# Designing a nanobody against MraZ

How does a binder grip a surface where charged and oily side chains lie side by side? This site on MraZ, a bacterial transcriptional regulator, mixes aspartates and arginines with leucine, valine and methionine, mostly on strands and loops. Covering hydrophobic groups is generally favorable, but polar groups stripped of water need new partners.

Target sequence: MFIGEYQHAIDGKGRLAIPAKFRKQLARQAVVTRGLDNCLFVYPLTEWKELAEKLAALPMSQANSRAFARLMLAGAMDVDMDSQGRVLLPEYLREYAGLKKETVVVGLFNRLEIWDRTVWEKYRTKTEKQAEQIAEQMGELGV

Starting nanobody: QVQLVESGGGLVQPGRSLRLSCAASGYDIISKTAAWYRQAPGKQRELVASIDLSGDTKYADSVKGRFTISRDNGKNTVYLQMNSLKPEDTAVYYCNVGAFGYWGQGTQVTVSS

All structures and changes in binding described here come from computation, not measurement. Each candidate is compared with the reference, the best design so far. Numbering runs sequentially along each chain rather than by an antibody scheme, and residues belong to the binder unless marked as the target's.

## 1. Y27G

Y27, in the CDR1 loop, rests against target D78 and hydrogen-bonds to it. What happens when Y27G removes the side chain?

Result: Predicted binding is weaker, and the starting design remains the reference. The candidate has no reliable modelled position on the target. Losing the tyrosine's contact may be responsible, as may the flexibility that glycine adds.

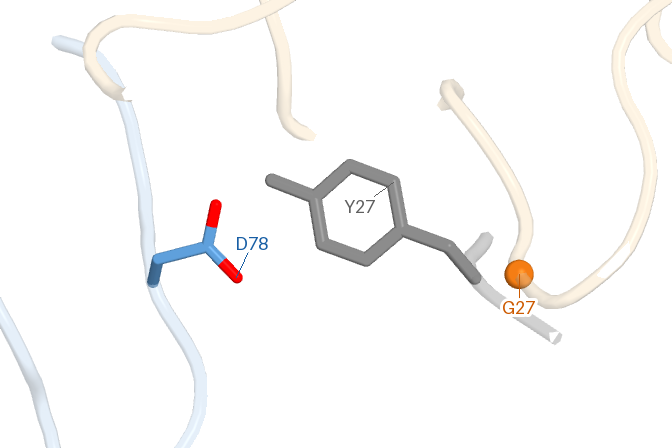
Y27G near target D78, with the old side chain in gray, the new residue in orange and the target in blue. In every panel, a dashed line is a polar contact in that particular model; the text goes by what most predictions agree on, which may be fewer bonds.

## 2. L53F

L53 in CDR2 lies against target R15, M81, D82 and L88. How does the aromatic ring of L53F fare there?

Result: The candidate comes out ahead in the prediction and becomes the reference. F53 keeps target R15, D82 and L88, gives up M81 and reaches R86 and V87. The broader ring probably covers enough surface to outweigh the loss of the hydrogen bond from S54 to target R15.

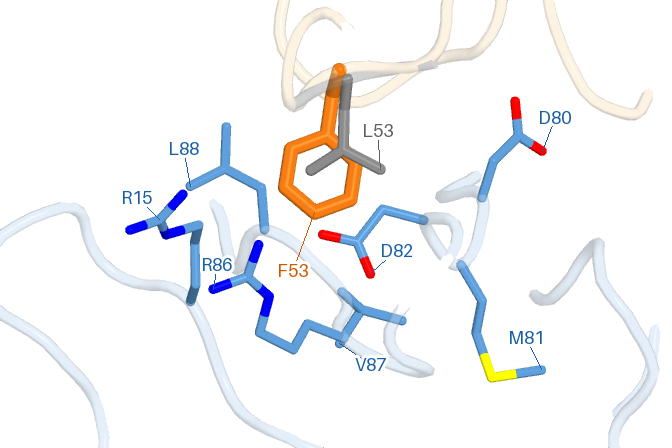
L53F among target R15, M81, D82, R86, V87 and L88.

## 3. K32F/T33S/F53Y/A99V

In CDR1, K32 forms a salt bridge with target D78, and the T33 backbone bonds to target D80. F53 covers the patch around target L88, while A99 in CDR3 touches target Q29 and D78. What does mutating all four do?

Result: Predicted affinity is far lower, and no dependable pose emerges. Losing the salt bridge is a plausible cause, but its effect is not isolated.

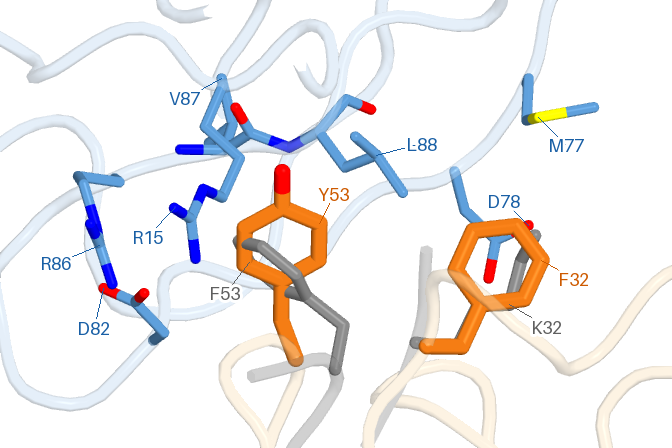
F53Y and K32F overlaid on the earlier pose, near target R15, D78, D82 and L88.

## 4. Y27K/K32Y/D52R/F100Y

Y27 and K32 both engage target D78. D52 in CDR2 meets target D82 and S83, and F100 in CDR3 leans on target V31, L45 and D78. What follows from redistributing charges and rings across these positions?

Result: The mutations are expected to reduce affinity sharply, and the complex cannot be modelled with confidence. Added positive charge might seem suited to the target's aspartates, but it probably cannot replace well-placed partners.

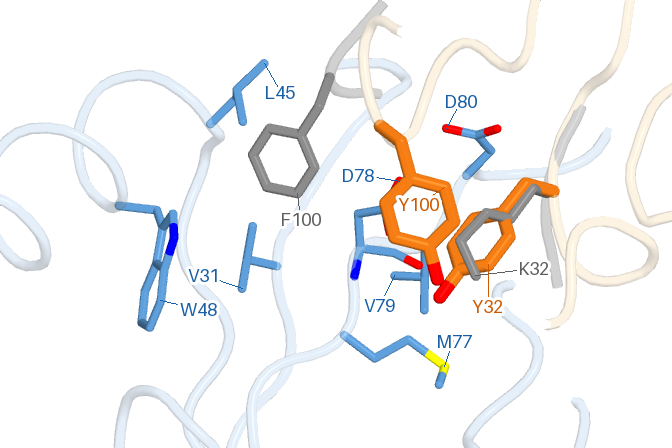
F100Y and K32Y overlaid on the earlier pose, near target V31, L45 and D78.

## 5. K32F/T33F/F53Y/S54G

K32 pairs with target D78, T33 touches target D80, and F53 spreads over the patch around target L88. S54 hydrogen-bonds to target D82 and R86. How does a more aromatic surface, with glycine at 54, compare?

Result: This candidate falls far behind in the prediction, with no trustworthy pose. Bulky rings in place of polar side chains may leave the target's aspartates without partners, though no single mutation can be blamed.

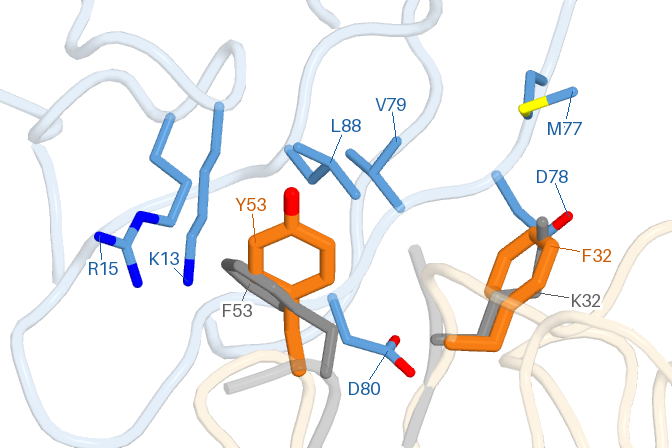
F53Y and K32F overlaid on the earlier pose, near target R15, D78, D80 and L88.

## 6. A99L

A99 sits against target Q29 and D78, bonding to the latter through its backbone. What does the larger side chain of A99L do?

Result: The mutation is predicted to diminish binding, so alanine stays. The new contacts are uncertain, but leucine may crowd a spot where the backbone approaches the target closely.

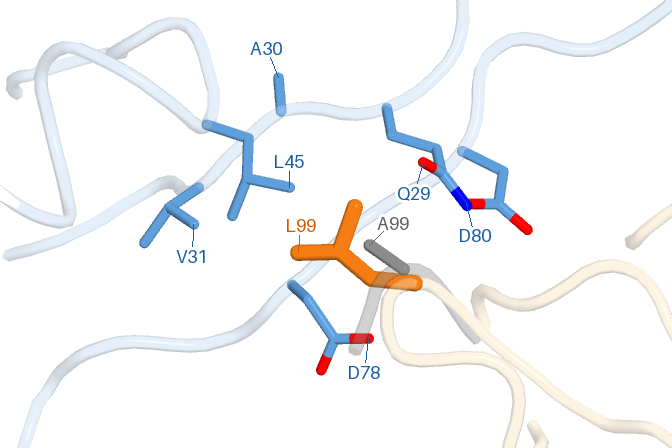
A99L near target Q29, V31, L45, D78 and D80.

## 7. T33N

T33 touches target D80 and bonds to it through the backbone. What changes when T33N puts an amide there?

Result: Predicted binding is stronger, and T33N joins L53F in the reference. N33 keeps those contacts and adds a hydrogen bond to the backbone of target M81, probably because the amide reaches farther than threonine's hydroxyl. CDR2 also seems to settle: F53 now touches target M81, D52 gains a bond to target S83, and S54 regains its bond to target R15.

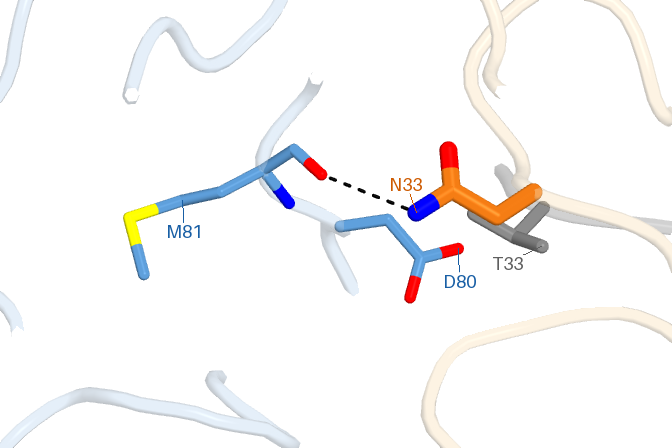
T33N beside target D80 and M81.

## 8. F53Y

F53 now contacts target R15, D80, M81, D82, R86, V87 and L88. Does the hydroxyl of F53Y matter?

Result: Predicted affinity is about the same, and F53 stays. Tyrosine covers the same residues and adds hydrogen bonds to the target backbone at R86, V87 and L88. These may only repay the cost of taking the hydroxyl out of water.

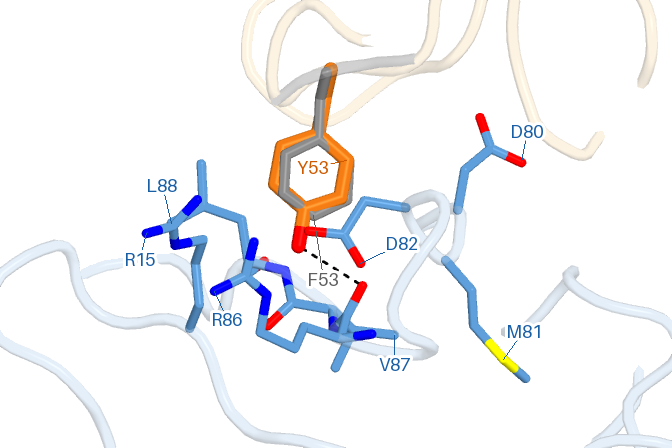
F53Y among target R15, M81, R86, V87 and L88.

## 9. F100D

F100 lies against target V31, L45 and D78. What if F100D swaps the ring for a negative charge?

Result: Predicted binding is essentially unchanged, and the reference stands. D100 only grazes target R28. A99 loses its backbone bonds to target Q29 and D78, and D52 sits close to the like-charged target D82. The contacts do not explain why this costs so little.

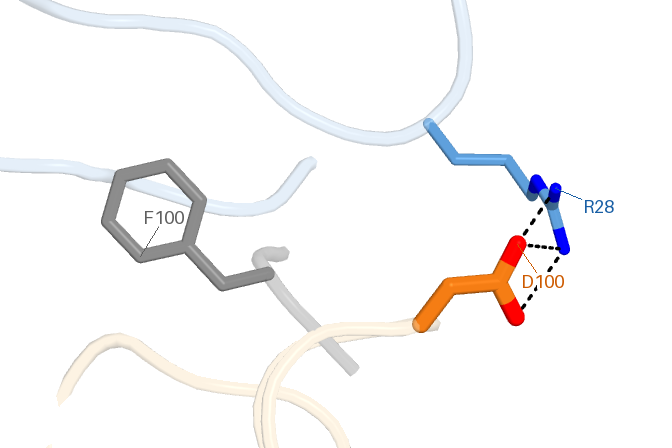
F100D near target R28, with the old binder overlaid on the new pose.

## 10. F100I

F100I replaces the same ring, which touches target V31, L45 and D78, with a branched hydrocarbon. How does that compare?

Result: The candidate comes out about level in the prediction, so F100 remains. Of those target residues, I100 touches only D78. Together with F100D, this suggests that the ring's hydrophobic contacts contribute little.

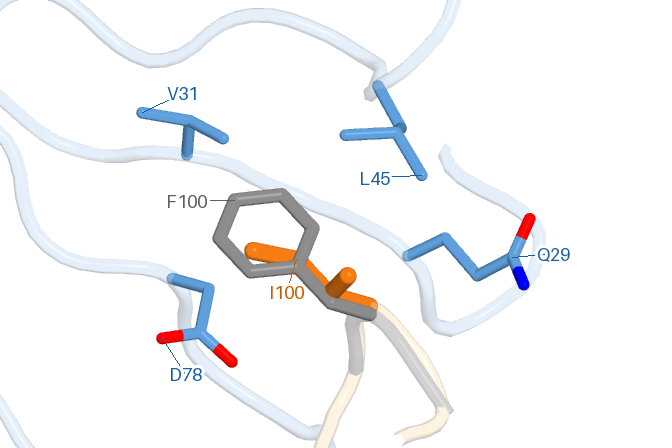
F100I near target Q29, V31, L45 and D78.

## 11. I29F/N33T/A34L/F53Y

I29 and A34 in CDR1 make no consistent contact with the target. N33 bonds to target D80 and M81, and F53 covers the adjoining patch. What comes of enlarging the first two, restoring T33 and introducing Y53?

Result: Predicted binding is much weaker, and the pose is unresolved. N33T undoes an earlier gain, and larger residues at 29 and 34 may distort the loop. F53Y alone makes little difference, so suspicion falls on the others or on the combination.

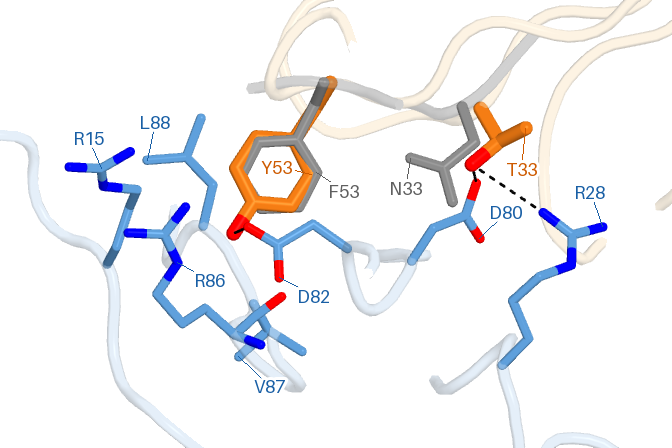
F53Y and N33T near target R15, D80, D82 and L88.

## 12. F53N

The F53 ring spans the surface formed by target R15, D80 to D82 and R86 to L88. How does the small, polar side chain of F53N fare?

Result: Predicted affinity is far lower. N53 bonds through its backbone to target R15 and also bonds to the backbone of target D80, but the ring's packing is gone, and D56 no longer rests on target S83. Across leucine, phenylalanine, tyrosine and asparagine, broad coverage appears to matter more here than hydrogen bonding.

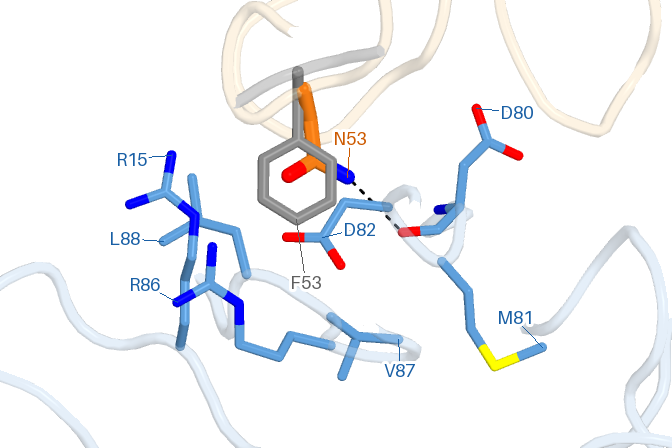
F53N among target R15, D80, D82, R86 and L88.

## 13. D52N

D52 hydrogen-bonds to target S83 while lying against target D82, another acid. What does neutralizing it with D52N do?

Result: Predicted binding hardly moves, and D52 is retained. N52 still touches target D82 but loses the bonds to S83. D56 also loses its packing against target S83, and A99 its bond to target Q29. Any relief from charge repulsion may be offset by these losses.

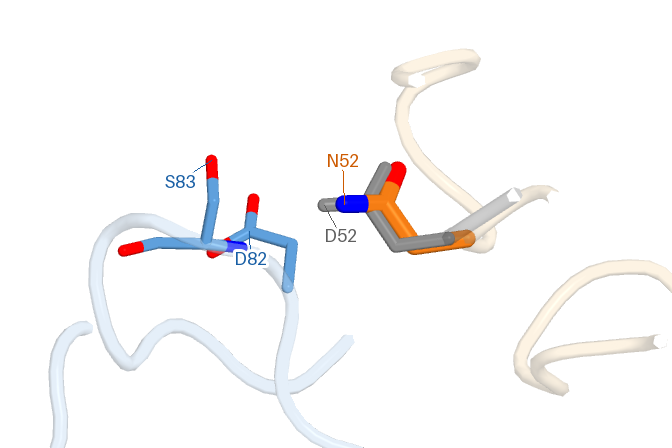
D52N beside target D82 and S83.

## 14. I30Y/S31T/D56E/G98R

In CDR1, I30 grazes target L88 and S31 rests against it. D56 in CDR2 hydrogen-bonds to target S83, and G98 in CDR3 scarcely reaches target D78 and D80. What happens when all four grow?

Result: The set is expected to enhance affinity greatly, and this candidate becomes the reference. Y30 lies against target M77 and L88. T31 touches target V79 and L88, bonds to the backbone of target D78 and pairs backbone to backbone with target D80. E56 and R98 only brush the target, a backbone bond to target D78 passes from A99 to F100, and D52 sits near the like charge of target D82. The fuller CDR1 contacts are the likeliest explanation, although no mutation is tested alone.

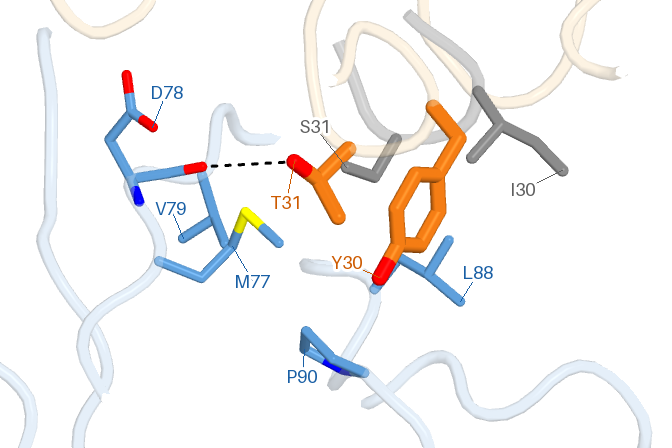
S31T and I30Y near target M77, D78, V79, L88 and P90.

## 15. T31S/N33S/F53Y/A99V

T31 and N33 line the target from D78 to M81, F53 covers the neighboring patch, and the A99 backbone bonds to target Q29 and D80. What follows from shrinking the first two and enlarging the others?

Result: The candidate comes out far behind in the prediction and cannot be placed reliably. The serines may give up threonine's packing and asparagine's reach, while valine may crowd position 99. Their separate effects are unknown.

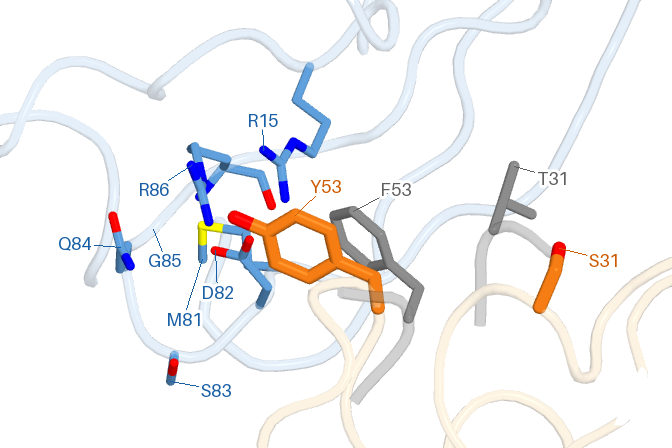
F53Y and T31S overlaid on the earlier pose, near target R15, M81, D82, S83 and R86.

## What does MraZ want from a binder?

The best design overall is candidate 14, which carries I30Y/S31T/T33N/L53F/D56E/G98R. Its predicted binding is far stronger than that of the starting nanobody, and its interface is modelled with confidence.

Final sequence: QVQLVESGGGLVQPGRSLRLSCAASGYDIYTKNAAWYRQAPGKQRELVASIDFSGETKYADSVKGRFTISRDNGKNTVYLQMNSLKPEDTAVYYCNVRAFGYWGQGTQVTVSS

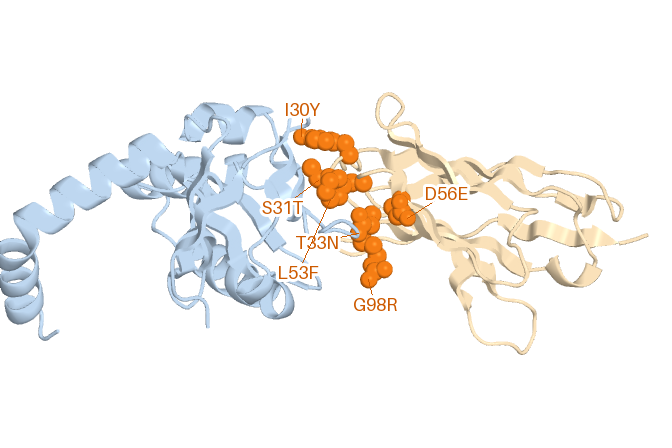
The final complex, with the target in pale blue, the binder in pale orange and side chains that differ from the start as orange spheres.

The predictions favor a CDR1 that follows the target from M77 to M81. Y27 and K32 supply polar partners for target D78, and asparagine at 33 reaches the backbone of target M81. Y30 and T31 cover the hydrophobic residues alongside, though the evidence for them comes from a combined change.

In CDR2, the predictions favor an aromatic ring at 53, either phenylalanine or tyrosine, flanked by small polar residues facing target R15, D82 and S83. In CDR3 they favor a small residue at 99, whose backbone bonds to the target, while position 100 tolerates quite different side chains.

They argue against glycine at 27, a small polar residue at 53 and extra bulk at 99. Aromatic replacements for K32 also look risky, although they appear only alongside other mutations.